# Design review of a nanobody against a DUF3658 domain-containing protein

Target, a DUF3658 domain-containing protein from Pseudomonadota: MDEDELPDPDPTPEQMRAFQALSPADIAEMDRRLLSHASTRFRKVAYVVGMSMMEKDDRFKGIFDIFFARRVAELVKAGRLESQGDLRRMRYSEVRLPEK

Starting nanobody, numbered sequentially along the chain: QVQLQESGGGLVQAGGSLRLSCAASGSTSGIFAVGWYRQAPGKLRELVAAIYPLGSTNYADSVKGRFTISRDNAKNTVYLQMNSLKAEDTAVYYCNAQKVADGDYYDYWGQGTQVTVSS

Predicted starting complex, target first:
Amino acid sequence: MDEDELPDPDPTPEQMRAFQALSPADIAEMDRRLLSHASTRFRKVAYVVGMSMMEKDDRFKGIFDIFFARRVAELVKAGRLESQGDLRRMRYSEVRLPEK
Amino acid sequence: QVQLQESGGGLVQAGGSLRLSCAASGSTSGIFAVGWYRQAPGKLRELVAAIYPLGSTNYADSVKGRFTISRDNAKNTVYLQMNSLKAEDTAVYYCNAQKVADGDYYDYWGQGTQVTVSS
Repeated sequence: MDEDELPDPDPTPEQMRAFQALSPADIAEMDRRLLSHASTRFRKVAYVVGMSMMEKDDRFKGIFDIFFARRVAELVKAGRLESQGDLRRMRYSEVRLPEK
Repeated sequence: QVQLQESGGGLVQAGGSLRLSCAASGSTSGIFAVGWYRQAPGKLRELVAAIYPLGSTNYADSVKGRFTISRDNAKNTVYLQMNSLKAEDTAVYYCNAQKVADGDYYDYWGQGTQVTVSS
């Protein structure tokens, strides 16, 4: 596979409705999972997303990797993660916990 | 350490059907997404369909209703059933597996299988 960067696909309206129906508690749990798999060392966004999706329950059935990646971007905007690379491309971007 | 072997491509008339197979071998534990991507000449590689650990599926809008992705975990094989094929579906189709293990992320690709849709 070449170094071509694959953009994350845009969600369909159907997928957006499913994501928008999540409760604040669901959003908080997505964020908790994502943060729990990050460290002070940079890791691929796709790693953090993949680990969050591999947790054993069906709470987020129908919620795809692109929505976990969107939450990563929100966590970076909120200062809870630091990033490098283009967050619209989870395969080619990285995050870490801030050092404080 | 994951090998992906695609099969099932070929030449088919518009309106026809093909089924692609992607057999995974090697260290397959930790795979959290398997998908089909395609690349037509002069275009960027794009997602066609993906299947995730709990069976959720994601499809490109251009194939929704015509293509179905499915998985047989016992055979470590993912299938793409392609119905109502159009000339615009002509491309090399690649299988992709995304894996997390031992604190790392891995991205595996097959070598591709050609699908050509003639009118």

All structures and effects on binding were computational predictions, not measurements.

1. The first variant combined A33R in CDR1 with S56N in CDR2. Binder A33 had no consistent contact, while S56 hydrogen-bonded to the backbone of target G62 and lay against F64. The predicted binding verdict on the pair was an improvement, and this became the working design. In a shifted pose, N56 bonded to the backbones of target G62 and I63, and binder G103 gained a backbone hydrogen bond with target K44, while framework Y37 and K64 lost their contacts. R33 sat near the like-charged target R91. The added backbone bonds may have helped, but neither substitution was tested alone.

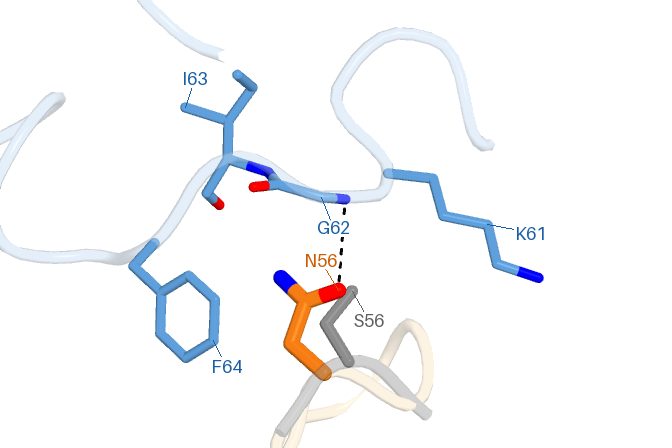
Binder S56N beside target K61, G62, I63 and F64, with the old side chain gray, the new one orange and target residues blue. Only one of the repeated predictions is pictured each time, with dashes for its possible hydrogen bonds; a bond that most other predictions lack is treated as absent in the text.

2. P53R replaced a CDR2 proline that rested on target M54. Given this substitution, the binder was expected to bind about as well, and the working design stood. R53 kept that contact and hydrogen-bonded to the backbones of target M53 and E55. The pose moved, adding framework contacts but breaking the bonds from binder N56 to target G62 and binder G103 to target K44, so gains and losses may have cancelled.

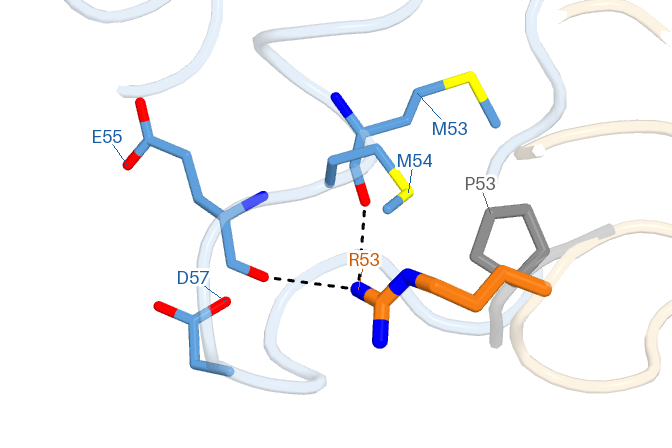
Binder P53R with target M53, M54, E55 and D57.

3. Q98E changed a CDR3 glutamine that hydrogen-bonded to target R91. Predicted affinity improved, and the substitution joined the working design. E98 formed a salt bridge with the same arginine. Glutamate has nearly the same shape as glutamine, so the added complementary charge was the likely benefit.

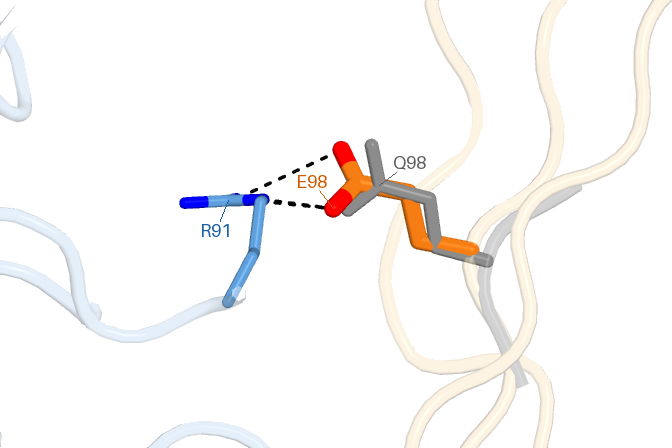
Binder Q98E with target R91.

4. F32W was paired with G103D. Binder F32 had packed against target G50 and M54, and G103 had shared a backbone hydrogen bond with target K44. The computed verdict was weaker binding, and the variant was dropped. W32 additionally reached target M53 and D65, while D103 exchanged the backbone bond for a salt bridge with target R43. Binder N56 also lost its bond to target I63. Those backbone bonds may have outweighed the new contacts, though the two effects could not be separated.

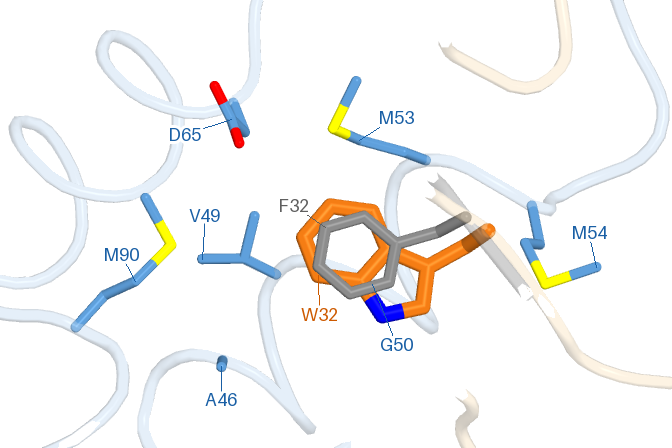
Binder F32W among target residues including G50, M53, M54 and D65.

5. Y105P replaced a CDR3 tyrosine lying against target K44, A46 and R91. With proline there, the binder was predicted to bind far worse, and the working design was unchanged. No reliable placement on the target emerged. Proline restricts the backbone and removes its amide hydrogen, so it plausibly distorted the loop.

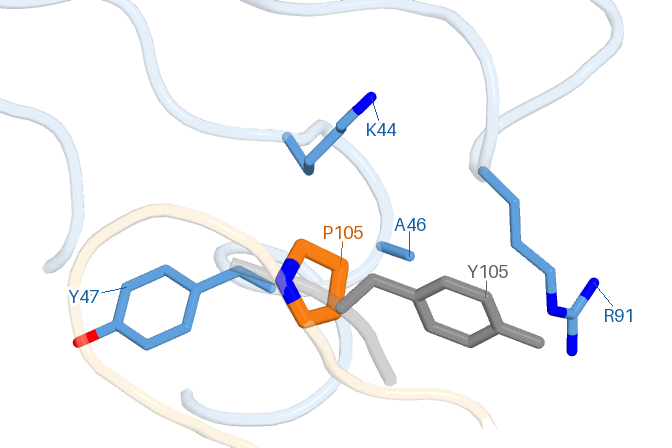
Binder Y105P with target K44, A46, Y47 and R91.

6. F32M and E98T altered the binder's contact with target G50 and M54 and its salt bridge with target R91. Modelled affinity worsened, and neither was kept. M32 touched the same two residues, and T98 held R91 by a hydrogen bond. Binder D107 picked up a salt bridge with that arginine, but binder Y52 lost its hydrogen bond to target D65. Removing the aromatic ring, the charge or both could have been responsible.

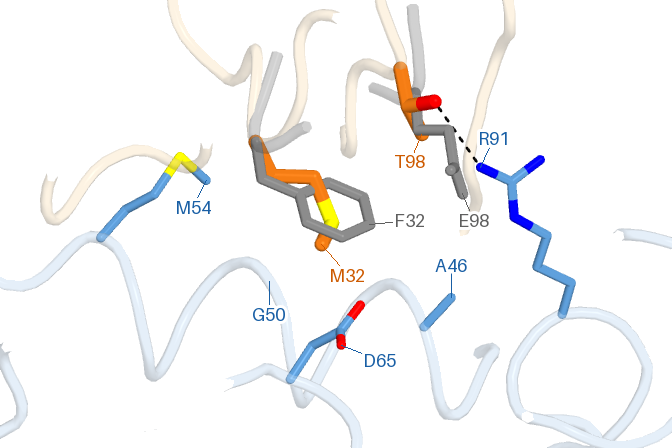
Binder F32M and E98T with target A46, G50, M54, D65 and R91.

7. I31P and T57G changed binder residues that only grazed target M54 and F64, respectively. The verdict on predicted binding was a large loss, and the variant was set aside. Its position on the target was uncertain. With so little direct contact at stake, the likelier cause was altered loop shape, from a rigid proline in CDR1, a flexible glycine in CDR2 or both.

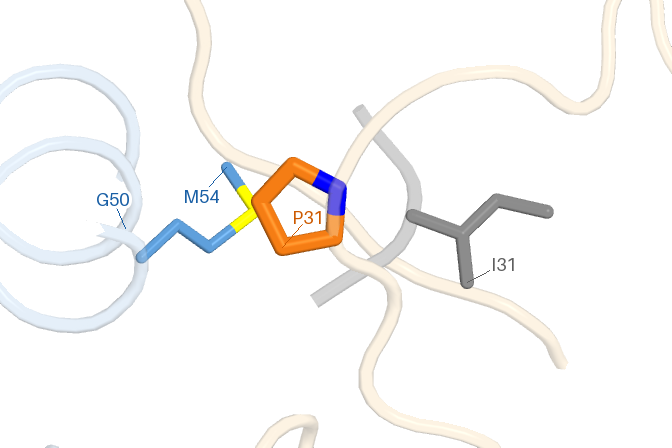
Binder I31P, laid onto the earlier design's pose, with target G50 and M54.

8. T28I changed a CDR1 threonine with no lasting target contact. Given isoleucine, the binder was expected to bind less well, so T28 stayed. I28 found no steady partner either. Binder Y105 gained contact with target Y47, and binder G103 lost its bond to target K44, but nothing local explained the result.

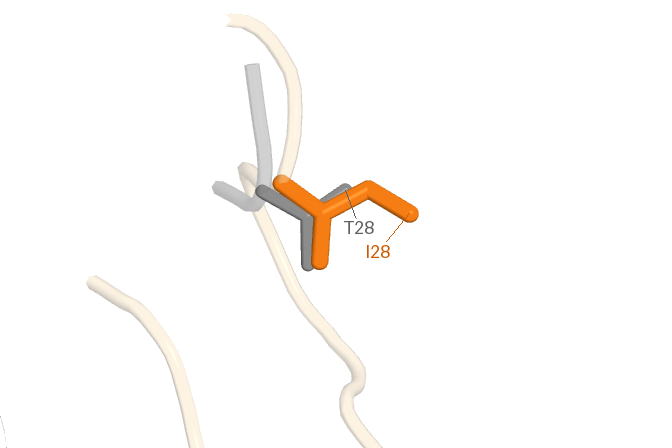
Binder T28I, with no target residue near enough to draw.

9. I31L swapped the binder isoleucine that brushed target M54 for its isomer. Predicted affinity was about maintained, and the working design kept I31. L31 touched M54 just as lightly, consistent with a conservative change at the rim. A salt bridge appeared between binder D104 and target K44 without evident benefit.

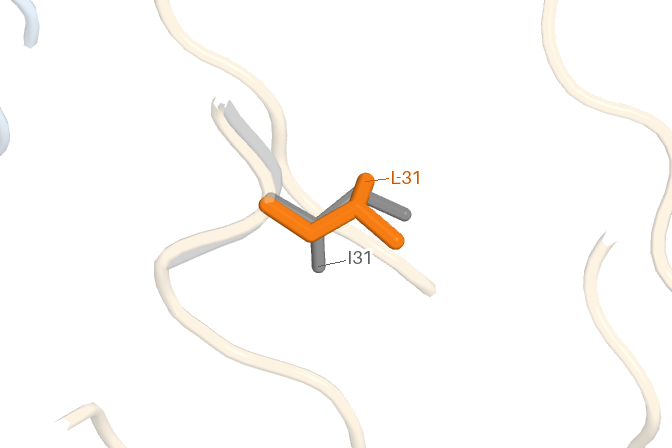
Binder I31L, with no target residue within drawing range.

10. F32W was combined with Y105N. Binder F32 had contacted target G50 and M54, and Y105 had contacted target K44, A46 and R91. The computed verdict was stronger binding, and both entered the working design. W32 spread across target G50, M53, M54 and D65, while N105 touched only target A46. The larger ring may have covered this methionine-rich helix better, but it had also been part of the weaker variant 4, so the gain could be assigned only to the pair.

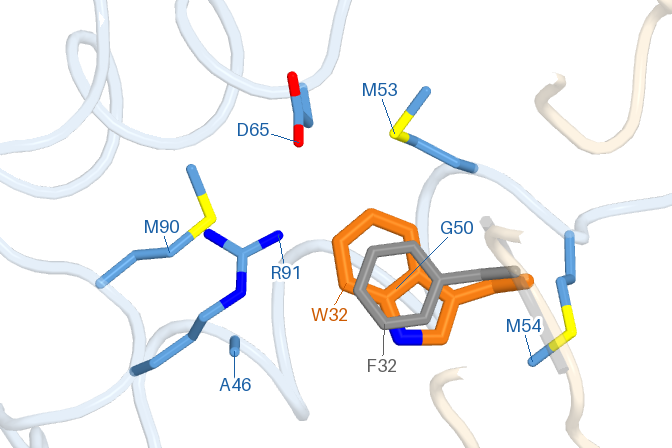
Binder F32W among target residues including A46, G50, M53, M54 and D65.

11. I31G came with E98Y. Binder I31 had skimmed target M54, while E98 had packed against target R91 and formed a salt bridge with it. With both substitutions, the binder was predicted to bind far worse, and they were discarded. No dependable complex was obtained. Losing the charge pair, crowding the site with tyrosine or loosening CDR1 with glycine were all possible causes.

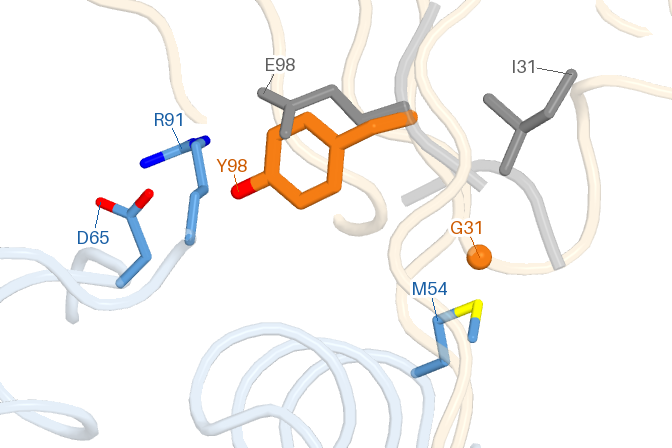
Binder E98Y and I31G, laid onto the earlier design's pose, with target M54, D65 and R91.

12. P53R was paired with V100I. Binder P53 had rested on target M53 and M54, and V100 on target Y47 and M51. Modelled affinity fell sharply, and the working design stood. R53 bonded to the backbones of target M54 and E55, and I100 added contact with target G50, but binder N56 lost its bonds to target G62 and I63. Extra bulk at position 100 may have displaced the binder, since P53R alone had been neutral, although that was in an earlier design.

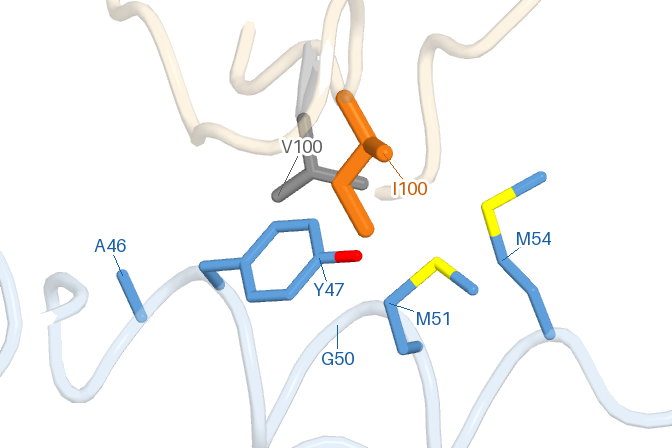
Binder V100I with target A46, Y47, G50, M51 and M54.

13. P53I and L54V changed neighbours in CDR2, where P53 had touched target M53 and M54 and L54 had touched target D58 and K61. The predicted binding verdict was roughly steady, and neither was carried forward. I53 met target M54, V54 met target M53, and binder N58 gained contact with target F64. One nonpolar arrangement seemed to stand in for another.

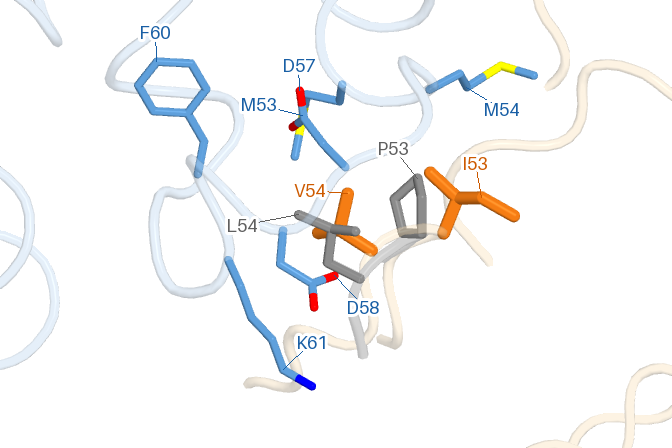
Binder L54V and P53I with target M53, M54, D57, D58, F60 and K61.

14. D102E lengthened a CDR3 aspartate that made only glancing contact with target Y47. Given glutamate, the binder was expected to bind worse, and D102 was retained. E102 had no stable partner. Despite gains elsewhere, including a salt bridge from binder R33 to target D65, binder N56 lost its hold on target G62 and binder P53 left target M54. The cost may have lain in CDR2, though the contacts did not show how the effect spread there.

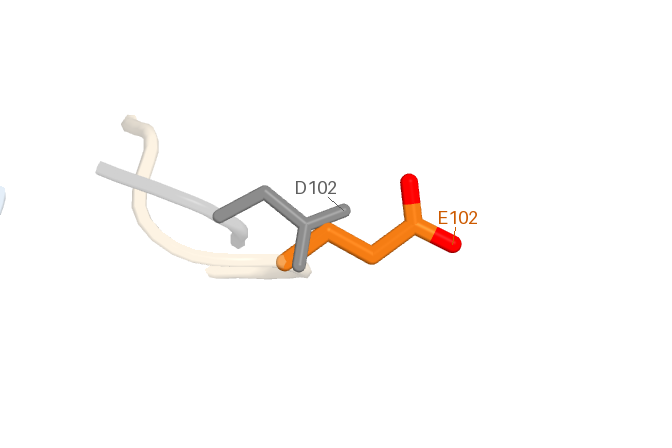
Binder D102E, with no target residue close enough to show.

15. R33E reversed the charge of the binder arginine near target R91. Predicted affinity dropped steeply, and R33 stayed. E33 formed a salt bridge with R91 but sat close to the acidic target D65, which lost its hydrogen bond with binder Y52. Position 33 lay between opposite charges, and disturbing D65 apparently cost more than pairing with R91 returned.

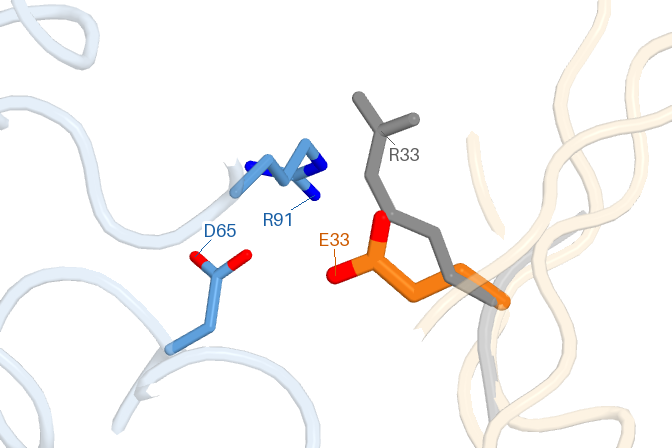
Binder R33E with target D65 and R91.

16. D102Q put a neutral amide in place of the binder aspartate that grazed target Y47. The computed verdict was essentially unchanged binding, and the working design stood. Q102 made the same light contact. Set beside D102E, this suggested that the charge was dispensable and that length alone had not been the problem.

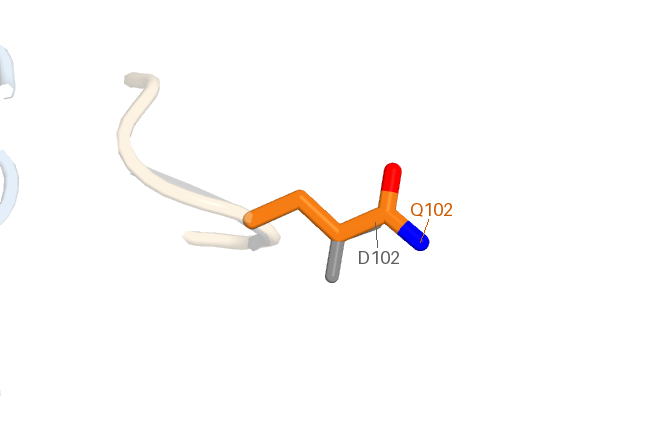
Binder D102Q, with no target residue near enough to appear.

The best design was variant 10, which carried F32W, A33R, S56N, Q98E and Y105N. It was predicted to bind far better than the starting nanobody, and its interface was modelled with confidence.

Final sequence: QVQLQESGGGLVQAGGSLRLSCAASGSTSGIWRVGWYRQAPGKLRELVAAIYPLGNTNYADSVKGRFTISRDNAKNTVYLQMNSLKAEDTAVYYCNAEKVADGDNYDYWGQGTQVTVSS

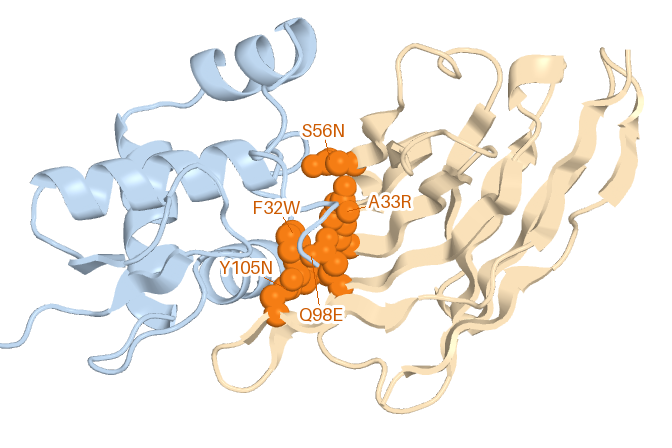
The whole final complex, with the target pale blue, the binder pale orange and side chains that differ from the start as orange spheres.

The predictions favored nonpolar cover for the target helix bearing Y47, G50, M51, M53 and M54. The binder supplied it with a large aromatic at position 32, valine at 100 and a nonpolar residue at 53. Tryptophan at 32 gave a gain alongside asparagine at 105, a position that did not need a ring.

Around that patch, they favored glutamate at binder position 98 facing target R91, the only gain traced to a single substitution. The best design also had N56 bonded to the backbone of target G62 and I63, Y52 to target D65 and N58 to target Q15, while binder G103 and D104 engaged target K44.

The predictions disfavored glutamate at binder position 33, beside target D65, as well as proline at 105, glutamate at 102 and isoleucine at 28. Pairs that removed E98 or G103, enlarged V100, or put proline or glycine at 31 also fared worse. New salt bridges did not ensure better predicted binding, and several came in weaker variants that had lost the hydrogen bonds of binder Y52 or N56.